The binder covers a mostly helical face of a response regulator from the Parcubacteria group, where exposed phenylalanine, methionine and tyrosine side chains lie among charged residues and beside a loop.

Target sequence: MNTKVKILIIEDDKDQIFMYRFKFEKEGFAFFSARTGAEGIKTAKTEKPDLILLDLILINESGVDILEKLKADEAVKNIPVIILTNLAKKELKARAQELGIVDFIIKTQILPAELVARVKKALKI

Starting nanobody (VHH) sequence: QVQLVETGGGLVQAGGSLRLSCAASGNISSIHVMGWFRQAPGKQRELVAAIYRDGEAPYADSVKGRFTISRDNTKGSVYLQMNSLKPEDTAVYYCAAGVSPYFGARFAYWGRGTQVTVSS

In silico complex, binder last:
């Protein structure tokens, strides 16, 4: 039985989740989504994704705070995190890099196939 | 600038069919993706189906097998064939267009919507 590689996106925009899901599932990934940090952490613990895509801009919360919580939690801290965001503030990028993210991607500067390729690169597949 | 106009909504009995049409005008060549959204009373607007320039077309799970999105690249038109309609398909249906091939781009242009009502 093939076990699909699991991707979790933490993103509050339902339309973007829909579009990302289509592309990743077409490429053979299992795709999970969470629209809040609390949901994201719970889903990470339950589904144990192989990689997390995290938007730094979320309604009523900071993506950097979510990243800090992910990296502090023993159950999920080793899951690779790629930041996928439109926010390019250098201080937030530097802080995310200090927390050990594996890539930082601006959503409006990446094509769908390129995003899939970056995920595969981060997973060494 | 892109303008979108929906037609084809109406009242239909459960199990019936409707075909929605969306005509695009203006800078049609800039459109990379078109989609149909719907919003039922008291609910959030949801993406029902989208179609990329190359013809790939994702669908919401609730409509897979019943709805078909199609596109006439020469006319800049998009269509939604809705078969086996159910009362829960009742909503205002909106045509939308995105002009960027990148992720993170939003559907920038929207039609006024057309009402679809499915009676039991």
């Amino acid at each position: 039985m093939n076990t699909k590689v699991k991707i979790l996106i933490i993103e509050d925009d339902k339309d973007q989740i829909f579009m990302y899901r289509f592309k990743f599932e077409k490429e053979g990934f299992a795709f999970f989504s969470a629209r809040t940090g609390a949901e994201g952490i719970k889903t990470a613990k339950t589904e144990k994704p192989d990689l997390i895509l995290l938007d730094l801009i979320l309604i009523n919360e900071s993506g950097v705070d979510i990243l800090e919580k992910l990296k502090a939690d023993e159950a999920v801290k080793n899951i690779p995190v790629i930041i996928l965001t439109n926010l390019a503030k250098k201080e937030l990028k530097a802080r995310a890099q200090e927390l050990g993210i594996v890539d930082f991607i601006i959503k409006t500067q990446i094509l769908p196939a390129e995003l899939v390729a970056r995920v595969k690169k981060a997973l060494k597949i | 600038q892109v303008q979108l106009v929906e037609t084809g909504g109406g009242l239909v009995q459960a199990g019936g069919s409707l075909r929605l049409s969306c005509a695009a005008s203006g800078n049609i060549s800039s459109i990379h993706v078109m989609g149909w959204f719907r919003q039922a009373p008291g609910k959030q607007r949801e993406l029902v189906a989208a179609i990329y320039r190359d013809g790939e077309a994702p669908y919401a799970d609730s409509v897979k097998g019943r709805f078909t999105i199609s596109r006439d690249n020469t006319k800049g038109s998009v269509y939604l064939q809705m078969n086996s309609l159910k009362p829960e398909d009742t909503a205002v249906y909106y045509c939308a267009a995105g002009v960027s091939p990148y992720f993170g781009a939003r559907f920038a242009y929207w039609g006024r919507g057309t009402q679809v009502t499915v009676s039991s």

Every structure here is computed, and each verdict on binding is a prediction drawn from a modelled interface, not a measurement. Numbering runs sequentially along each chain, not by an antibody scheme. Residues belong to the binder unless marked as the target's.

At the start, CDR2 rests on target F18, M19 and F22, while CDR3 reaches the target's T108–L111 loop and neighbouring helix. Each mutant is compared with the parent, the best design so far.

## Mutant 1: P101L

Which way does P101L, in CDR3, shift predicted affinity? Downward. P101 rests against target L111, whereas leucine only grazes target L111 and P112. P58 picks up target M19, but the larger side chain at 101 apparently fits less snugly.

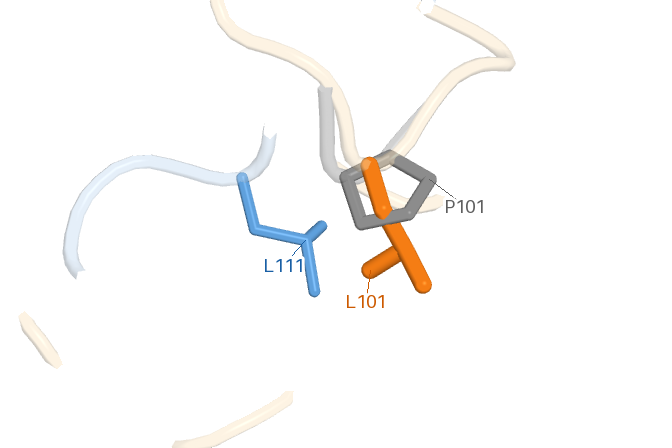
P101L beside target L111, with the old side chain gray, the new one orange and target residues blue. In every panel, a dashed line is a polar contact in that particular model; the description keeps to bonds found in a majority of the models.

## Mutant 2: F103G

Is any binding penalty expected from F103G, in CDR3? Yes. F103 lies against target Y20, K23, P112 and L115, and shares a backbone hydrogen bond with target I110. The glycine mutant has no reliable pose, which suggests that the lost ring helps anchor the loop.

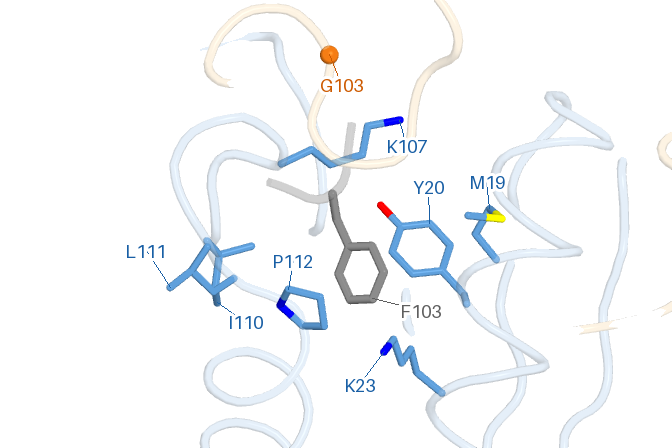
F103G laid onto the parent's pose, near target Y20, K23, I110 and P112.

## Mutant 3: F103K

What is F103K likely to do to binding? Likely diminish it. Again the model cannot place the binder with confidence. Lysine is long, but its charge probably suits neither the nonpolar surface that the ring covers nor the positive target K23.

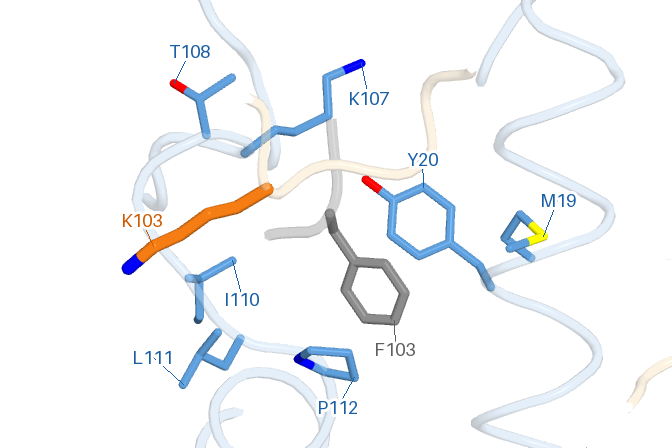
F103K laid onto the parent's pose, near target M19, Y20, I110 and P112.

## Mutant 4: G104P

How does G104P, in CDR3, affect the computed favourability of binding? Hardly at all. Glycine's backbone hydrogen bond to target Q16 gives way to proline packing against target Q16, M19 and Y20. Framework L47 gains a backbone hydrogen bond to target D15 and contact with target M19, but F37 leaves target D15 and R106 loses its salt bridge to target D13. The trade seems even, and the parent stays.

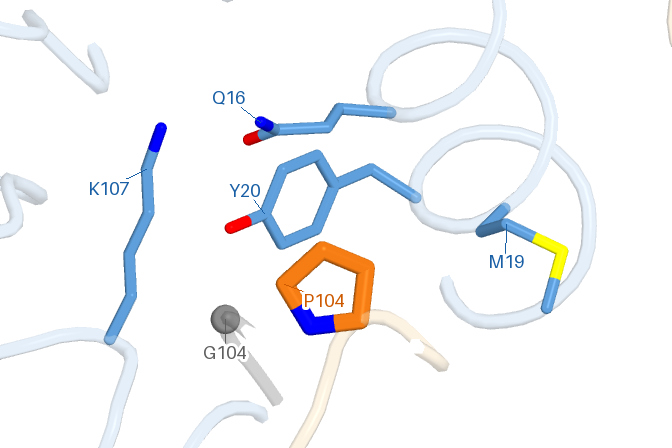
G104P near target Q16, M19 and Y20, with the old binder laid onto the new pose.

## Mutant 5: P101V

In which direction does P101V move predicted affinity? Neither, to any clear degree. Valine sits against target L111 just as proline does. Given the leucine result, compactness seems to matter more here than the proline ring. P101 stays.

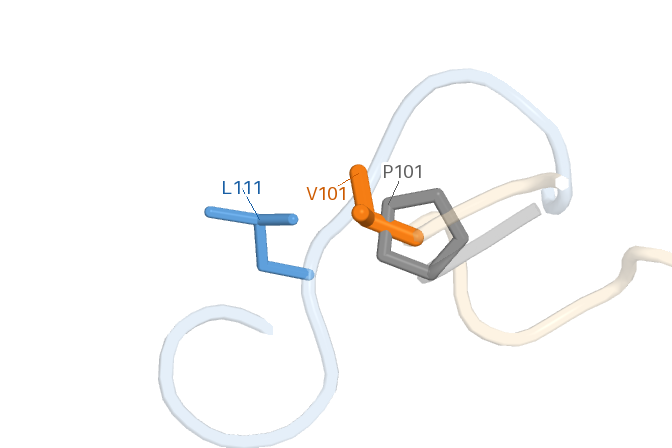
P101V beside target L111.

## Mutant 6: Y59N

Does Y59N, in CDR2, carry a predicted binding penalty? It does. Both side chains merely brush target F18. Elsewhere, A60 gains contact with target F18, while F103 loses target L115 and G104 loses its hydrogen bond to target Q16. The cost may therefore be indirect, through a shift in how the binder sits.

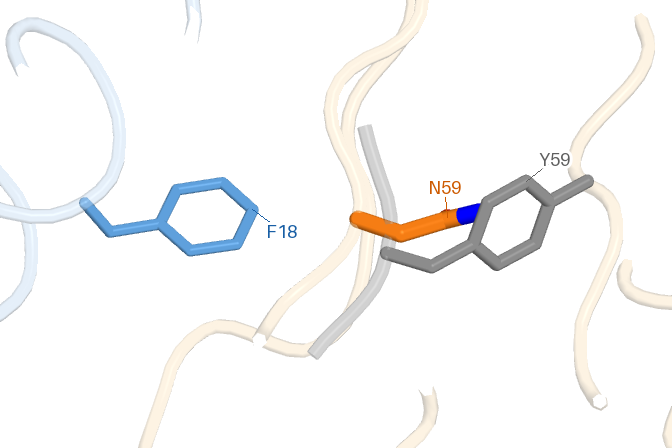
Y59N beside target F18.

## Mutant 7: A105Q

What is the likely effect of A105Q, in CDR3, on binding? It likely enhances it. Alanine just skims target T108, and glutamine holds no consistent contact with the target, so the contacts do not explain the gain. This mutant becomes the parent.

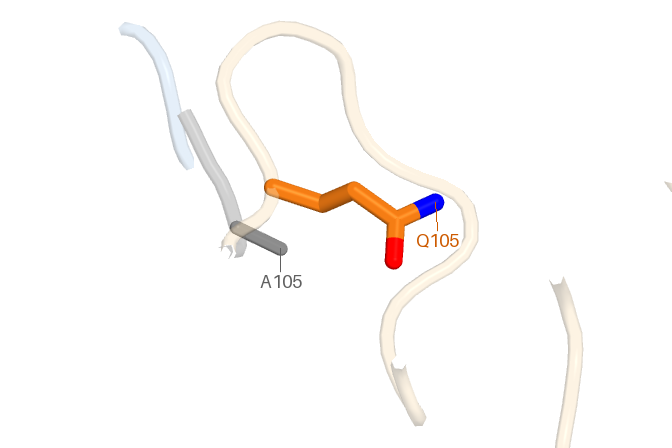
A105Q, with no target residue close enough to be drawn.

## Mutant 8: P58G

How does the modelled favourability of binding respond to P58G, in CDR2? It is about the same. Proline lies against target F18 and F22, and glycine scarcely reaches either. That packing appears dispensable, but the parent is unchanged.

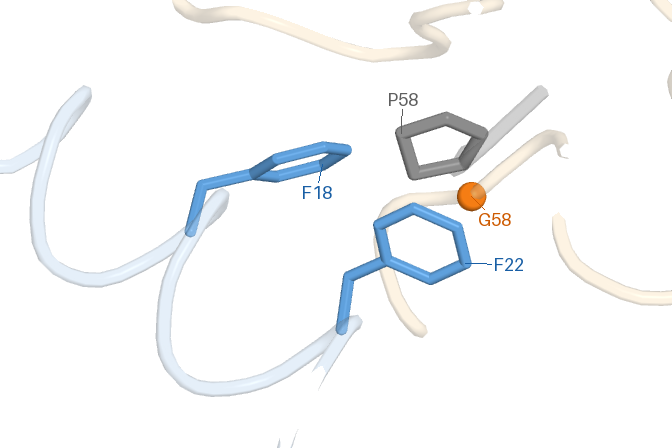
P58G beside target F18 and F22.

## Mutant 9: Y52L

Where does Y52L, in CDR2, send predicted affinity? Upward. In this parent, tyrosine presses on target M19 and K23; leucine only lightly touches target M19 and F22. G104 gains a backbone hydrogen bond to target N86, while E56 loses a salt bridge to target K23 and F103 also loses that lysine. The smaller side chain may let the binder settle differently. Y52L is carried forward alongside A105Q.

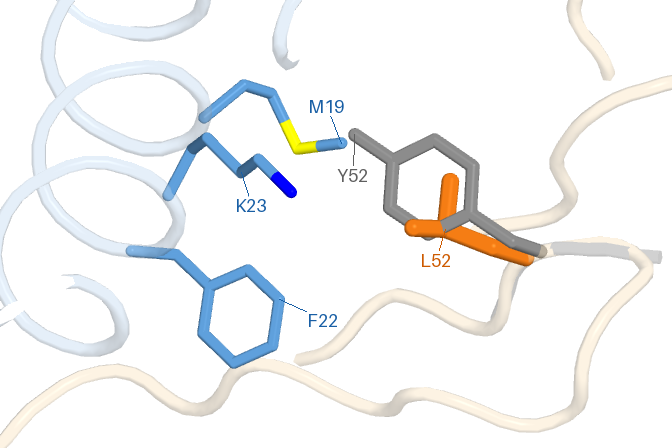
Y52L near target M19, F22 and K23.

## Mutant 10: G104E and Q105P

Is a binding penalty predicted for G104E with Q105P, both in CDR3? Yes. Like glycine, glutamate hydrogen-bonds to target Q16 and N86, and it adds packing against target Q16 and K107, but it brings a negative charge close to target D13. Proline also loosens the contact that Q105 makes with target T108 in this parent. Either change could be responsible.

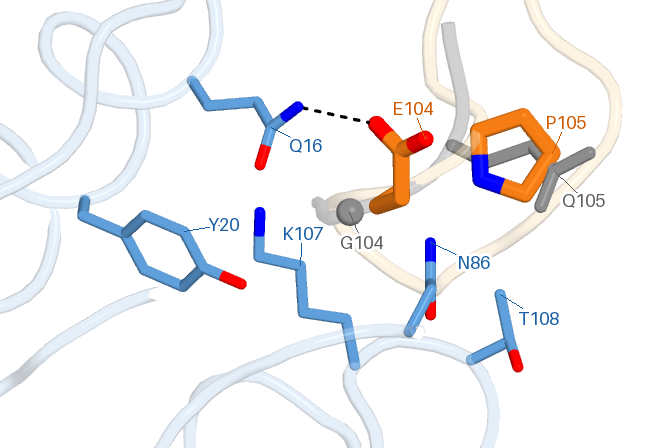
G104E and Q105P near target Q16, N86, K107 and T108.

## Mutant 11: Y59P and Y102K

What are Y59P in CDR2 and Y102K in CDR3 likely to do to binding? Likely diminish it sharply. In the parent, Y59 only grazes target F18, while Y102 spreads across target T108, Q109, I110 and L111. The mutant has no dependable pose. Losing that broad aromatic contact is a plausible cause, but proline could also distort the backbone at 59, and neither mutation is tested alone.

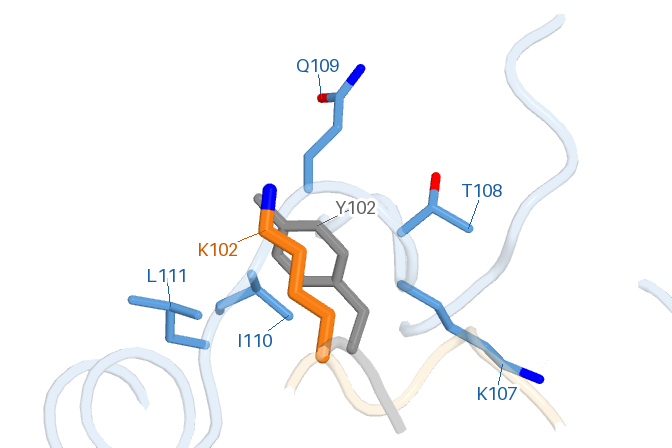
Y102K near the target loop from K107 to L111.

## Mutant 12: Y59H

How does Y59H affect the predicted favourability of binding? It is essentially unaffected. Histidine brushes target F18 as tyrosine does, and L47 gains contact with target M19. Since asparagine fares worse, an aromatic ring here may help support the binder's shape. Y59 stays.

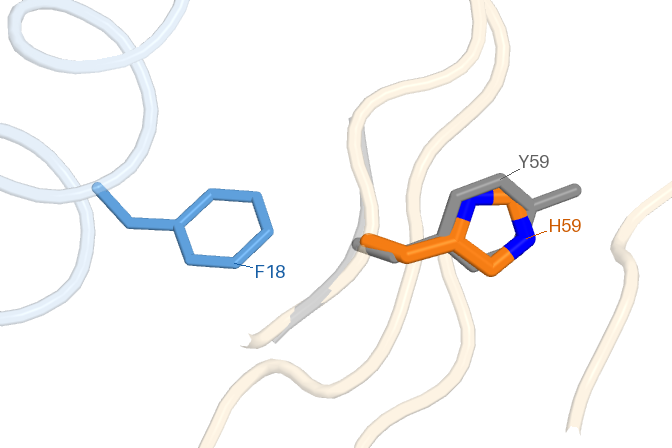
Y59H beside target F18.

## Mutant 13: V33T and P58G

Which way do V33T in CDR1 and P58G in CDR2 shift predicted affinity? Upward. Threonine, like valine, hardly reaches target M19, and glycine again gives up most of the contact with target F18 and F22. Around them, L52 settles against target F22, E56 switches its salt bridge from target K26 to target K23, and framework K64 pairs with target E25.

Better charge pairing may contribute. P58G alone is neutral on an earlier parent and V33T is never isolated, so the credit belongs to the pair. Both enter the parent.

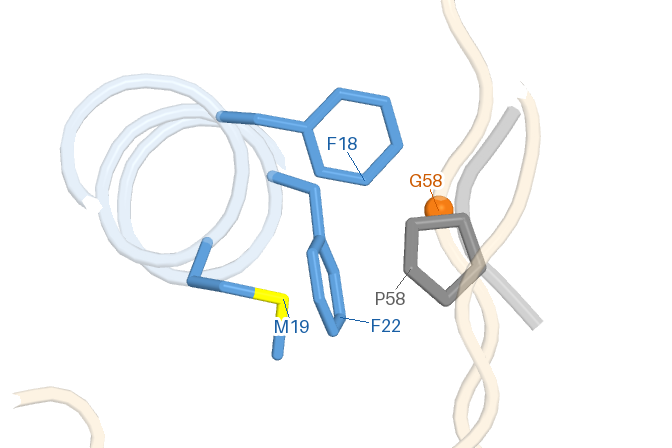
P58G near target F18, M19 and F22.

## Mutant 14: F103L

Is any binding penalty expected from F103L? None, and no clear bonus either. Leucine covers the same target residues that phenylalanine now does: M19, Y20, K23 and P112. G104 gains a backbone hydrogen bond to target Y20, while E56 slips off target F22 and Q105 off target T108. Hydrophobic bulk seems sufficient without aromaticity. F103 stays.

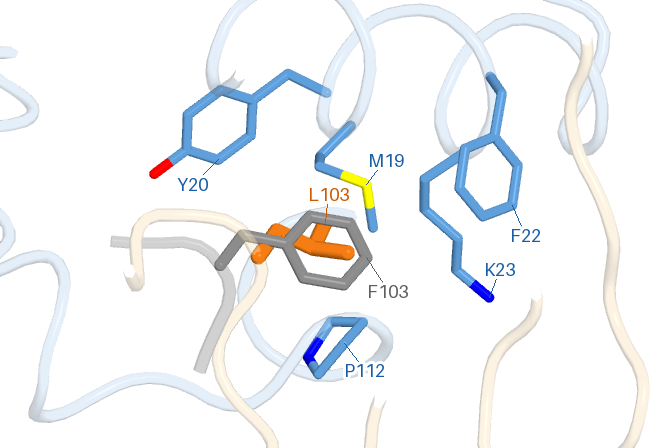
F103L among target M19, Y20, K23 and P112.

## Mutant 15: G58Q

What is G58Q likely to do to binding? Likely weaken it greatly. Glycine sits at the edge of contact with target F18 and F22, and with glutamine no trustworthy pose emerges. As proline and glycine are both tolerated, a long polar side chain may fit poorly against these rings.

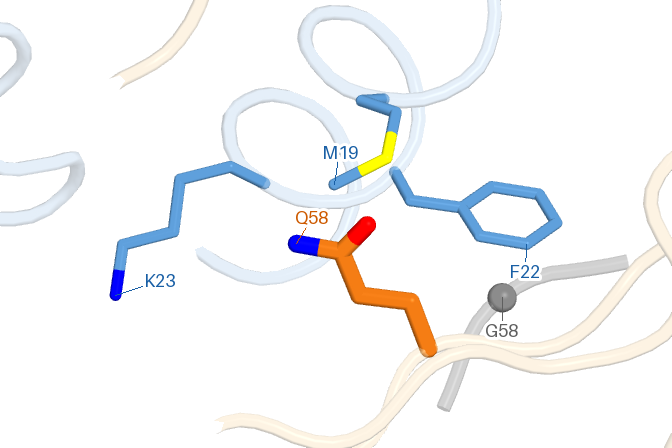
G58Q near target M19, F22 and K23.

## Mutant 16: F103S

What happens to the computed favourability of binding with F103S? It goes down. Serine hydrogen-bonds to the backbone of target K107 and I110, and its own backbone bonds to target I110, but of the ring's packing partners only target Y20 remains. G104 gains a hydrogen bond to target Y20, while K64 loses target E25 and Q105 loses target T108. New polar bonds apparently cannot replace the hydrophobic packing.

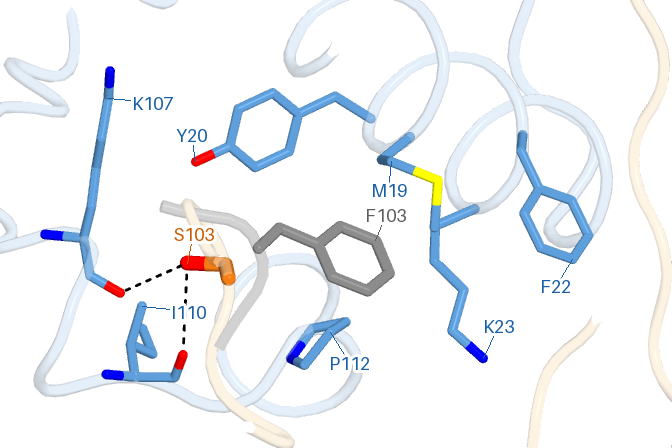
F103S near target Y20, K107, I110 and P112.

## What this target wants

The best design is mutant 13, which carries V33T, Y52L, P58G and A105Q and is predicted to bind far better than the start, with a confidently modelled interface.

Final sequence: QVQLVETGGGLVQAGGSLRLSCAASGNISSIHTMGWFRQAPGKQRELVAAILRDGEAGYADSVKGRFTISRDNTKGSVYLQMNSLKPEDTAVYYCAAGVSPYFGQRFAYWGRGTQVTVSS

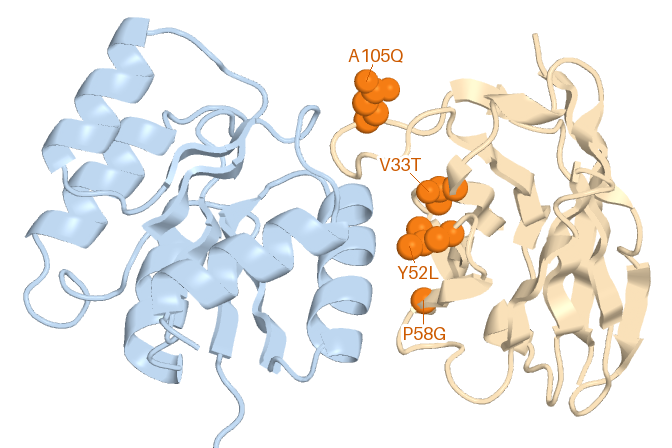
The final complex, with the target pale blue, the binder pale orange and the side chains that differ from the start as orange spheres.

The predictions favor a hydrophobic core in CDR3: a compact proline or valine at 101 against target L111, and phenylalanine or leucine at 103 against target M19, Y20, K23 and P112. Y102 spans the target's T108–L111 loop and looks worth keeping, though it is never tested alone. Glycine or proline suits 104, and glutamine is preferred to alanine at 105.

Along the target helix, L47, A50 and L52 cover target F18, M19 and F22. Here the models favor leucine over tyrosine at 52, a ring at 59, and glycine at 58 paired with threonine at 33. Salt bridges border this core, from E56 to target K23, K64 to target E25 and R106 to target D13, while framework Q44 and R45 hydrogen-bond to target K14.

The predictions argue against glycine, serine or lysine at 103, leucine at 101, asparagine at 59 and especially glutamine at 58. They also disfavor G104E with Q105P and, strongly, Y59P with Y102K.